The target is an HU family DNA-binding protein from an unclassified *Synechococcus*, and the sequence shown may be one domain of it. HU proteins are small bacterial proteins that bind and bend DNA.

Target: MNFKELVDVVAAETELPAGQVRKVSLAMLEKFAGLIDSHTNFVSPVITLTAVTTPAKPAAEGKPAVPERKFARMAIRPKKPAAPAAG

Starting binder, a minibinder of 93 residues: GKKRRLLMIQALNSKGEVLGEKVVESSDSAEGKKSFPEVLFEQILEQLSLVEKSGDPNAVVQIPKLPADEDEKFTDADREQPRELAIAAAASQ

In silico complex, binder last:
């Protein structure tokens, strides 16, 4: 399934014109990509986007230095199958 | 210059094994009539499908960010470090 196919499905389900759904969906996706770029968390009813920063580590016994890295982790919001109680 | 947005999208199981991996390259001029957000979204959906097929409830999709102004190529470190960190983060949750 590609973006156009998904837009058409959503438009049918919401009874909205596909052109409007596409326009709003693209704007939302642009903002979502911007959150990844700005290293910002995002929470929604369906997915979470977690901005993760791993600290730099200096070289140590037999281990090379590790630079700081930033990545985004995306998860589908499960019904807590592993139940991170502190979550 | 050409400012290309390069992201790697990985599907990982809870053991850190790569179920799928795709490098996403988008063009600011939207060649092929797809914008970067569209390409990103479609690849995220593909990787989420692999996560679902794996049957691992702790499998995730990760999107490593490269430092700005790095060369336009992903390195082995860009792939390896996010995997290891995803495993560590999942284990510590």
């Amino acid at each position: 399934m590609n973006f156009k196919e998904l837009v058409d499905v959503v438009a049918a389900e919401t009874e909205l014109p596909a052109g409007q759904v596409r326009k709003v969906s693209l704007a939302m996706l642009e903002k979502f990509a911007g959150l990844i770029d700005s290293h910002t968390n995002f929470v929604s009813p369906v997915i979470t986007l977690t901005a993760v920063t791993t600290p730099a580590k200096p070289a140590a016994e037999g281990k090379p230095a590790v630079p700081e890295r930033k990545f985004a982790r995306m998860a589908i919001r499960p019904k807590k199958p592993a139940a991170p109680a502190a979550g | 210059g050409k400012k290309r947005r390069l992201l790697m999208i990985q599907a990982l199981n809870s053991k850190g094994e790569v179920l799928g991996e795709k490098v996403v390259e988008s063009s600011d001029s939207a060649e092929g009539k797809k914008s970067f957000p569209e390409v990103l979204f479609e690849q995220i959906l593909e990787q989420l499908s692999l996560v679902e097929k794996s049957g691992d409830p702790n499998a995730v999709v990760q999107i490593p960010k490269l430092p700005a102004d790095e060369d336009e190529k992903f390195t082995d470190a860009d792939r390896e470090q996010p995997r290891e960190l995803a495993i560590a983060a999942a284990a510590s949750q």

The site draws on two kinds of surface. Helices supply Phe3, Leu6, Leu26, Leu29, Glu30, Ala33, Ile36 and Asp37, a largely greasy face with acids toward one side. Strands supply Thr54 and the run from Arg69 to Ile76, where basic side chains (Arg69, Lys70, Arg73) alternate with Phe71, Ala72, Met74, Ala75 and Ile76. Met1 and Asn2 lie in a loop. Every structure and every binding outcome described here came from a structure prediction model; none was measured. The model could not place the starting binder on the target with confidence, so its contacts are unknown.

The first round changed Leu85, on the binder's second helix, to histidine. The sequence containing L85H was predicted to bind the target with essentially unchanged tightness, and the working design stayed as it was. His85 was modelled against the target's Val52, Phe71 and Arg73, with hydrogen bonds to Arg73 from both its side chain and its backbone. With no trustworthy starting pose for comparison, these contacts do not explain the result.

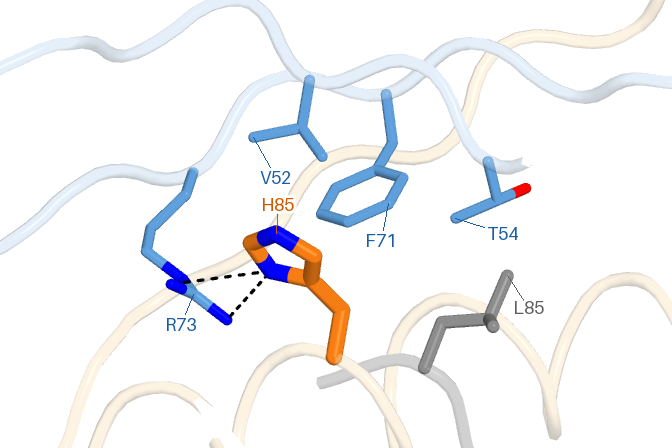
L85H, with the old side chain in gray, the new one in orange and the target's Val52, Thr54, Phe71 and Arg73 in blue. Only one of the repeated predictions is pictured each time, with dashes for its possible hydrogen bonds; the description keeps to bonds found in a majority of the models.

The second round made two edits on the binder's first helix, F36Y/E38I. Here the pair was predicted to raise binding, and it became the working design. Ile38 now sat against the target's Phe3 and Leu26, while Tyr36 made only slight contact with Ala33 and Asp37. A likely reason is that isoleucine suits greasy neighbors better than a charged glutamate does, though the edits were not tested apart.

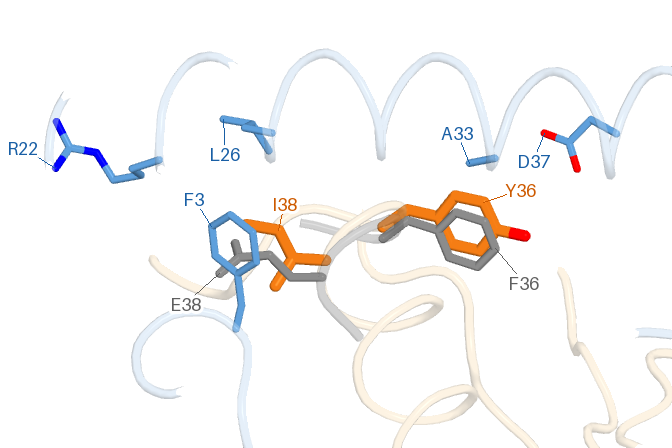
F36Y/E38I beside the target's Phe3, Arg22, Leu26, Ala33 and Asp37.

Next came I38S/L48V/I63P, two edits on the first helix and one on the third strand. Given these, the model would expect binding that is greatly diminished, and the working design was kept. Ile38 had packed against Phe3 and Leu26, Leu48 against Ile76, and Ile63 against Ile36, Ala72 and Met74 while pairing backbone to backbone with Ala72. The variant had no reliable pose. Proline lacks the backbone N–H that strands use for pairing, which may have contributed, but three changes were made together.

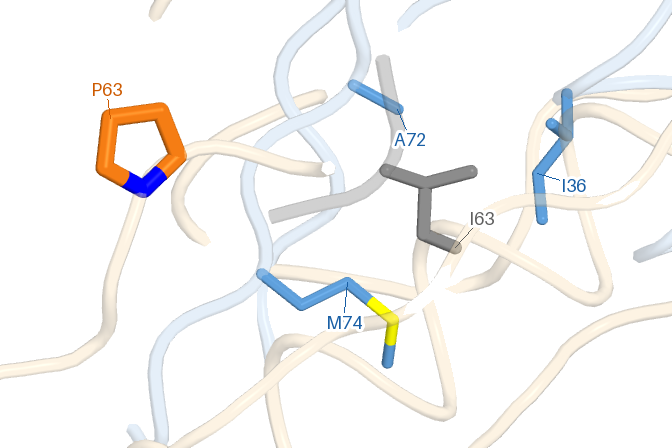
I63P, laid onto the earlier design's pose, with the target's Ile36, Ala72 and Met74.

The fourth round made a single edit on the third strand, L66R. Predicted affinity for the target: improved. The edit was carried forward. Leu66 had no lasting contact with the target, whereas Arg66 formed a salt bridge with Asp37, a natural match of opposite charges. Elsewhere the binder's Arg5 lost its own bridge to Asp37 and Leu85 left Phe71, while Leu48 gained contact with Met74. As the only edit, L66R accounts for the predicted gain, even if the salt bridge may not be the whole cause.

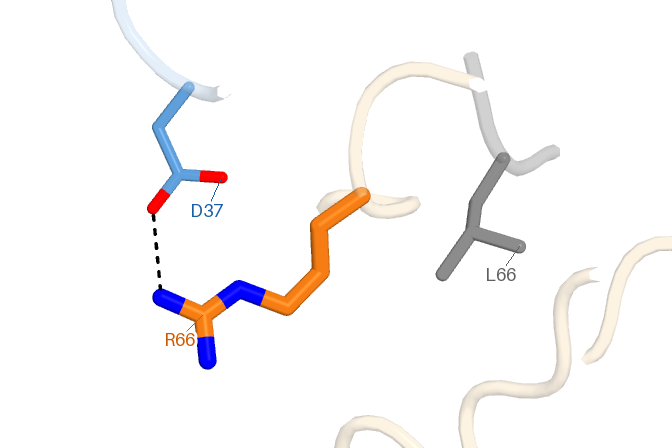
L66R beside the target's Asp37.

The fifth round combined Y36D, I38A and F41V on the first helix with I63M on the third strand. Incorporating Y36D/I38A/F41V/I63M was expected to reduce affinity severely, so the working design did not change. Before the edits, Tyr36 grazed Ala33, Ile38 filled in against Phe3 and Leu26, Phe41 lay against Phe3, Leu6 and Leu29, and Ile63 held Ile36, Ala72 and Met74 as well as its backbone pairing. Afterward no dependable pose remained. Ala38 and Val41 offer less greasy surface than the residues they replaced, a plausible part of the loss.

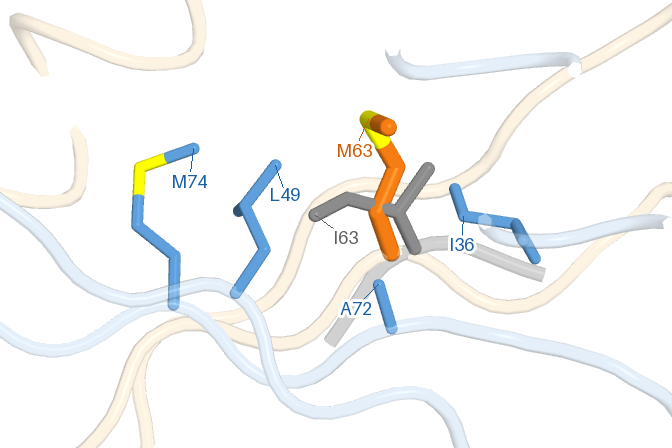
I63M with the target's Ile36, Leu49, Ala72 and Met74.

In the sixth round P37Y fell on the first helix, Q62M and K65N on the third strand, and D78E on the second helix. The sequence containing P37Y/Q62M/K65N/D78E was predicted to bind the target more tightly, and it became the working design. Tyr37 kept proline's contacts with Glu30 and Ala33 but not the one with Leu29. Met62 touched Phe71 as well as Arg73, and its greasy side chain plausibly suits that aromatic ring. Asn65 gave up Asp37 for Ile36 but kept Lys70 and the backbone pairing there. Glu78 preserved aspartate's salt bridge with Arg69 and packed on it too. Arg66, meanwhile, lost its bridge to Asp37 and came near the like-charged Arg69, so the predicted gain did not depend on that bridge. Which edit helped most is unknown.

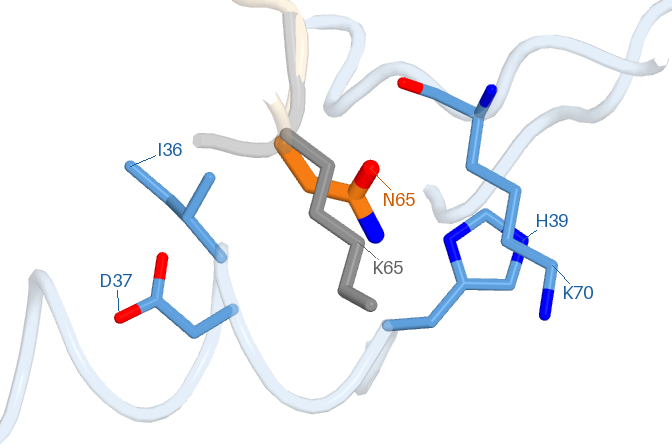
K65N with the target's Ile36, Asp37, His39 and Lys70.

The seventh round made four edits along the first helix, L40A/E42V/L48K/E52A. Here they were predicted to lower binding drastically, and the working design stood. Leu40 had no lasting contact and Glu52 only brushed Ile76. Glu42, however, lay on Asn2 and Phe3, with its side chain hydrogen-bonded to the backbone of Phe3, and Leu48 packed on Met74 and Ile76. The model found no reliable pose for the variant. Lysine's charge is a poor match for Met74 and Ile76, which may be one reason.

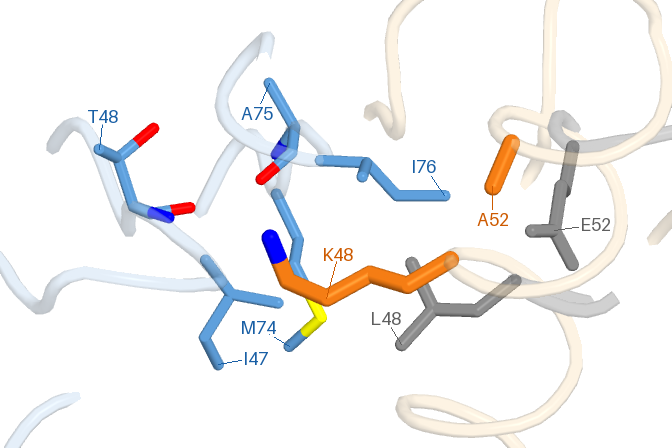
L48K and E52A, laid onto the earlier design's pose, with the target's Ile47, Thr48, Met74, Ala75 and Ile76.

The eighth round joined I38F on the first helix, V61Y and I63W on the third strand, and D69V in a loop. Given this set, the model would expect binding that is far weaker; the working design was retained. Ile38 had been against Phe3 and Leu26, Val61 paired through its backbone with Met74, and Ile63 packed on Ile36 and Met74 while pairing with Ala72. Asp69 made only slight contact with the target's Pro67. No trustworthy pose survived. The extra bulk of phenylalanine and tryptophan may not fit where isoleucine did, but the edits cannot be separated.

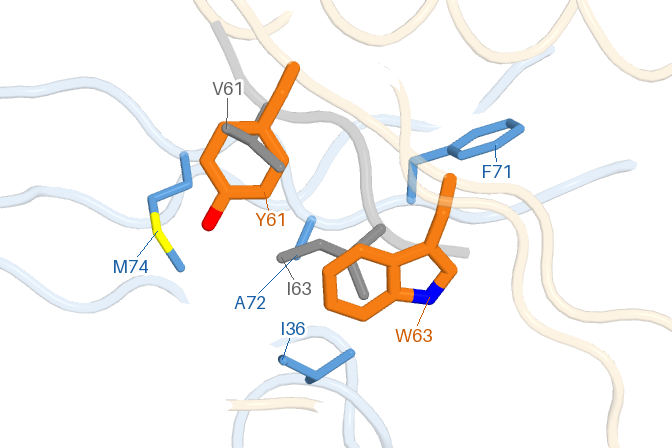
V61Y and I63W, laid onto the earlier design's pose, with the target's Ile36, Phe71, Ala72 and Met74.

The ninth round was a single edit on the second helix, Q81D. Predicted affinity for the target: much worse. The working design was unchanged. Gln81 had hydrogen-bonded to Thr54 and packed on Thr54, Arg69 and Phe71; Asp81 kept no lasting contact. The modelled pose shifted, and the binder's Pro64 and Pro82 also left Phe71, although Phe74 reached it. Aspartate is shorter and charged, so it probably could not replace glutamine's polar and packing contacts together.

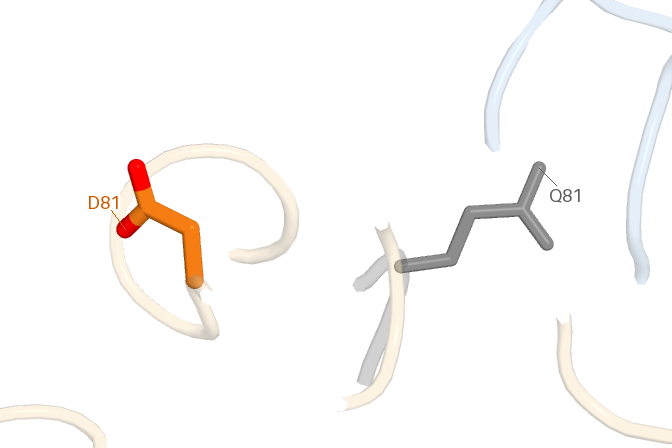
Q81D, with no target residue close enough to be drawn.

The tenth round paired V60Q on the third strand with L85F on the second helix. Incorporating V60Q/L85F was expected to reduce affinity heavily, and neither edit was kept. Gln60 still packed on Arg73, as valine had. Leu85 had touched Val52, Thr54 and Phe71, but Phe85 kept only Val52, and nearby Gln81 lost its packing on Thr54 and Phe71. The larger aromatic ring perhaps fits this spot less well than leucine, though V60Q may share the blame.

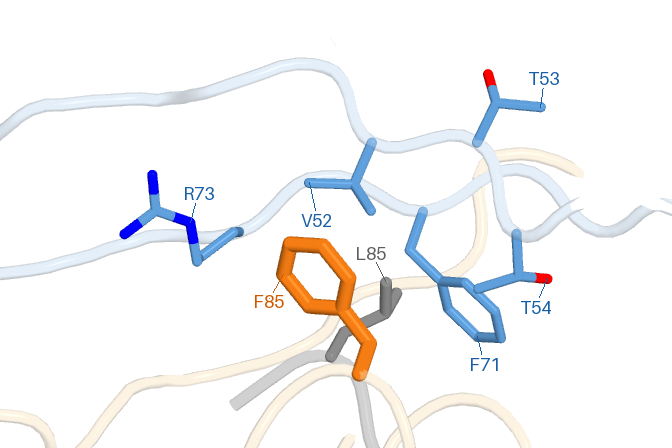
L85F with the target's Val52, Thr53, Thr54, Phe71 and Arg73.

The eleventh round changed two neighbors on the third strand, V60Y/V61M. The sequence containing both was predicted to bind the target far more loosely, leaving the working design in place. Locally, contacts grew: Tyr60 reached Ala75 as well as Arg73, and Met61 packed on Met74 while keeping the backbone pairing. Yet the pose shifted, Gln81 lost its hydrogen bond to Thr54, and the binder's Ala77 left Val66. The contacts do not clearly explain so large a predicted loss.

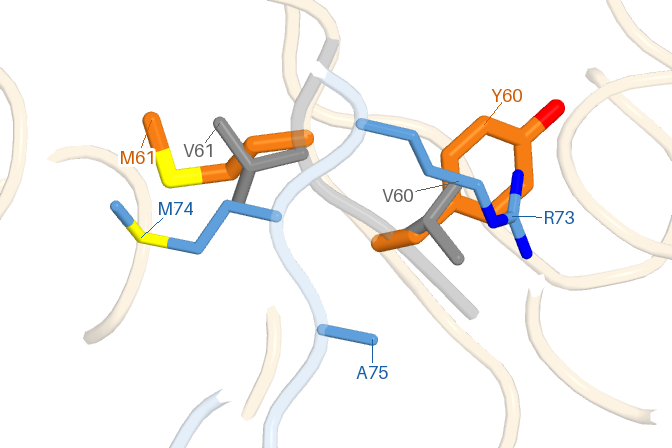
V60Y/V61M with the target's Arg73, Met74 and Ala75.

The twelfth round placed L7Y on the first strand, E52K on the first helix and P64L on the third strand. Here L7Y/E52K/P64L was predicted to raise binding, and all three edits were carried forward. Leu7 had made no lasting contact; Tyr7 packed on Asp37 and hydrogen-bonded to it, as its polar hydroxyl allows. Leu64 held Phe71 and added Arg69, while residue 52 still only skimmed Ile76. Tyr36 and Gln81 also gained hydrogen bonds, to Asp37 and Arg69 respectively. The credit remains shared.

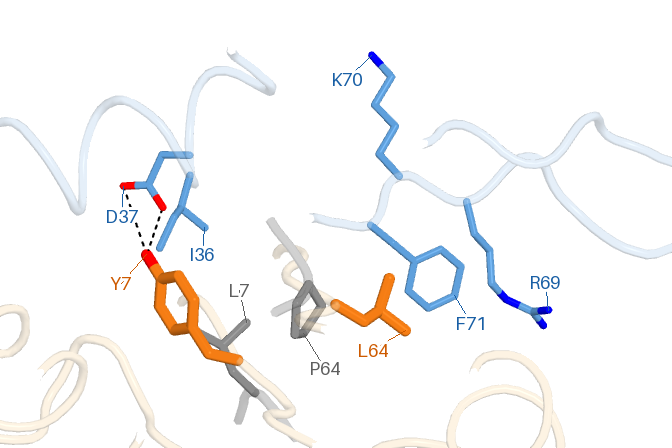
L7Y and P64L with the target's Ile36, Asp37, Arg69, Lys70 and Phe71.

The thirteenth round combined Y37P on the first helix with P67V on the third strand. Given Y37P/P67V, the model would expect binding that is plainly diminished, so the working design held. Tyr37 had packed on Leu29 and Glu30; Pro37 had no lasting contact. Residue 67 made none before or after. The loss of tyrosine's broad surface is the likelier cause, though the edits came as a pair.

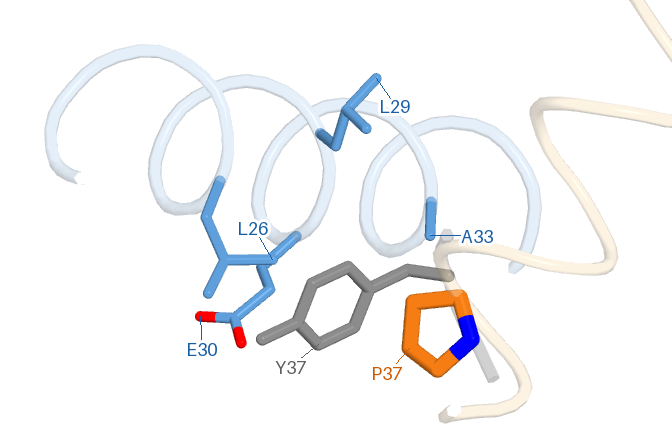
Y37P with the target's Leu26, Leu29, Glu30 and Ala33.

The fourteenth round set V60T on the third strand alongside Q81L on the second helix. Predicted affinity for the target: worsened. The working design was not replaced. Thr60 stayed against Arg73. Leu81 still packed on Arg69 and Phe71 but lost glutamine's contact with Thr54 and its hydrogen bonds to Thr54 and Arg69, which a greasy side chain cannot make. That is a reasonable explanation, if not an isolated one.

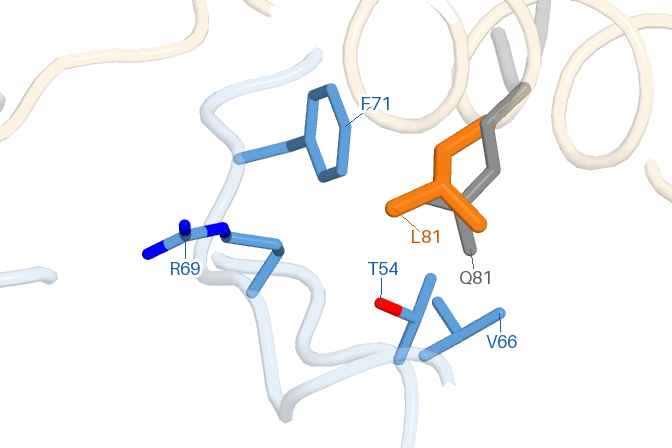
Q81L with the target's Thr54, Val66, Arg69 and Phe71.

The fifteenth round joined E42R and K52L on the first helix with A77S and A89P on the second. Incorporating E42R/K52L/A77S/A89P was expected to reduce affinity, and the working design remained. Leu52 packed on Ile76 and Ser77 hydrogen-bonded to Arg69, both apparent gains. Against them, Arg42 lost glutamate's contacts with Asn2 and Phe3, including the hydrogen bond to Phe3's backbone, and Pro89 lost alanine's contact with Arg73. Ile38 and Phe41 also left Phe3. The lost contacts around Phe3 may have outweighed the gains.

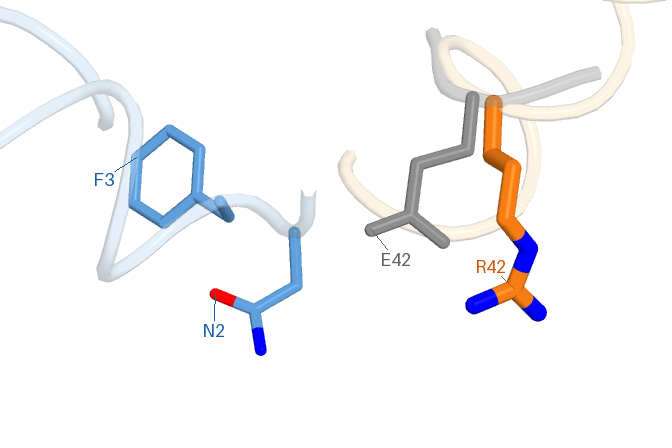
E42R with the target's Asn2 and Phe3.

The sixteenth round paired V60T on the third strand with P82A on the second helix. The sequence containing V60T/P82A was predicted to bind the target more loosely, and the edits were dropped. Thr60 still lay on Arg73 and Ala82 on Phe71. Tyr7 lost its packing on Asp37, yet Glu78 gained a salt bridge with Arg69 and Leu85 touched Val52. The contacts offer no clear reason for the predicted decline.

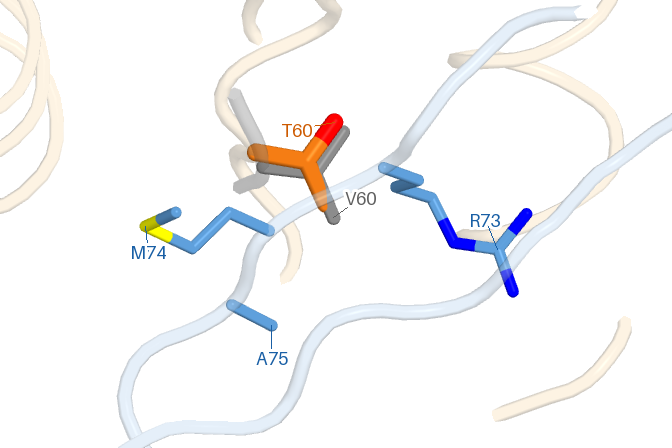
V60T with the target's Arg73, Met74 and Ala75.

The seventeenth round comprised E31K in a loop, L45M on the first helix, V60I on the third strand and A89Y on the second helix. Here E31K/L45M/V60I/A89Y was predicted to raise binding, and the set became the working design. Lys31, like Glu31, had no lasting contact. Met45 just reached Met1 and Leu6. Ile60 and Tyr89 both packed on Arg73, as the smaller residues had; their added surface may help, but the contacts alone do not show which edit mattered.

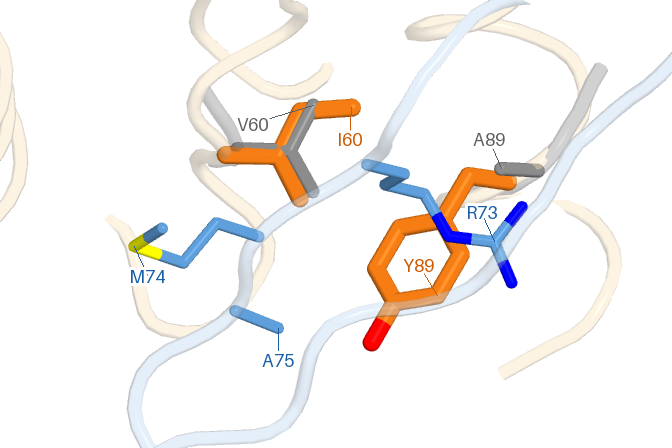
V60I and A89Y with the target's Arg73, Met74 and Ala75.

The eighteenth round changed the first strand with Y7M, the first helix with Y36M and F41E, and the third strand with I60P. Given Y7M/Y36M/F41E/I60P, the model would expect binding that is drastically weaker, and the working design was kept. Tyr7 and Tyr36 had each hydrogen-bonded to Asp37, Tyr36 also packing on Ala33; Phe41 had covered Phe3, Leu6 and Leu29; Ile60 had lain on Arg73. No dependable pose was left. A charged glutamate among Phe3, Leu6 and Leu29 is a probable contributor.

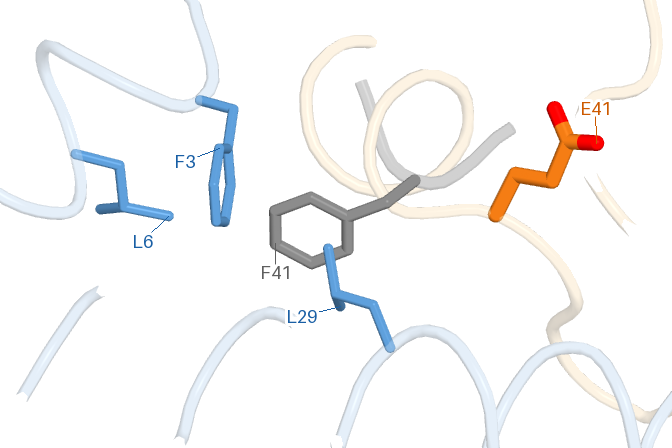
F41E, laid onto the earlier design's pose, with the target's Phe3, Leu6 and Leu29.

The nineteenth round took S49K on the first helix, L64D on the third strand, and Q81L and Y89A on the second helix. Predicted affinity for the target: far worse. The working design stayed. Asp64 gained a salt bridge with Arg69 and still touched Phe71, so the new charge pairing did not rescue the set. Leu81 lost glutamine's hydrogen bonds to Thr54 and Arg69, and Ala89 only skimmed Arg73. Lys49, like Ser49, made no lasting contact. The lost polar contacts and tyrosine surface may both have counted.

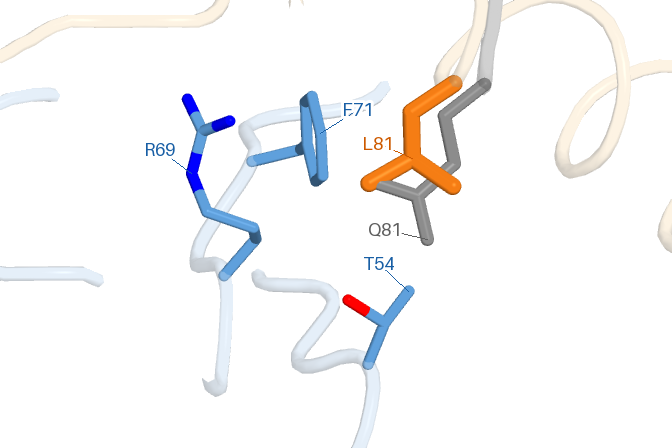
Q81L with the target's Thr54, Arg69 and Phe71.

The overall best was therefore the design that emerged from E31K/L45M/V60I/A89Y, predicted to bind far better than the starting sequence and modelled with a confident interface.

Final binder: GKKRRLYMIQALNSKGEVLGEKVVESSDSAKGKKSYYIVLFEQIMEQLSLVKKSGDPNAIVMILNRPADEDEKFTDAEREQPRELAIAYAASQ

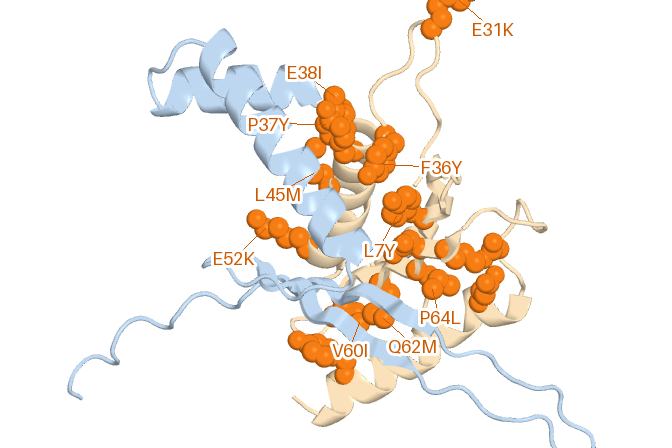
The whole final complex, with the target in pale blue, the binder in pale orange and the side chains that differ from the start as orange spheres.

The predictions favor a binder that meets this target on three fronts. On the first helix, positions 38, 41 and 48 call for greasy side chains: Ile38 and Phe41 against Phe3 and its leucine neighbors, Leu48 against Met74 and Ile76. Smaller, bulkier or charged substitutes there appeared only in sets that fared far worse. Glu42 merits keeping for its hydrogen bond to the backbone of Phe3, since both sets that replaced it lost predicted affinity. Tyrosines at 7, 36 and 37 suit the edge formed by Leu29, Glu30, Ala33 and Asp37.

On the third strand, Val61 and Ile63 pair through their backbones with Met74 and Ala72, and the predictions favor leaving both alone. Position 60, against Arg73, did best as isoleucine; glutamine, threonine, tyrosine and proline all came in losing sets. Met62 and Leu64 add greasy cover over Phe71.

On the second helix, Gln81 is the clearest requirement: aspartate alone was predicted to be very costly, and leucine appeared in two losing sets. It needs a side chain that can both hydrogen-bond and pack. Leu85 suits Thr54 and Phe71, Glu78 suits Arg69, and a broad Tyr89 suits Arg73.

What to avoid is charge among the greasy contacts, proline in the pairing strand, and trust in charge pairing alone. L66R helped by itself in the predictions, but its salt bridge did not last, and the one gained by Asp64 came in a losing set. Most of these lessons rest on edits made together, so they are best held as leanings until single changes, and experiments, can test them.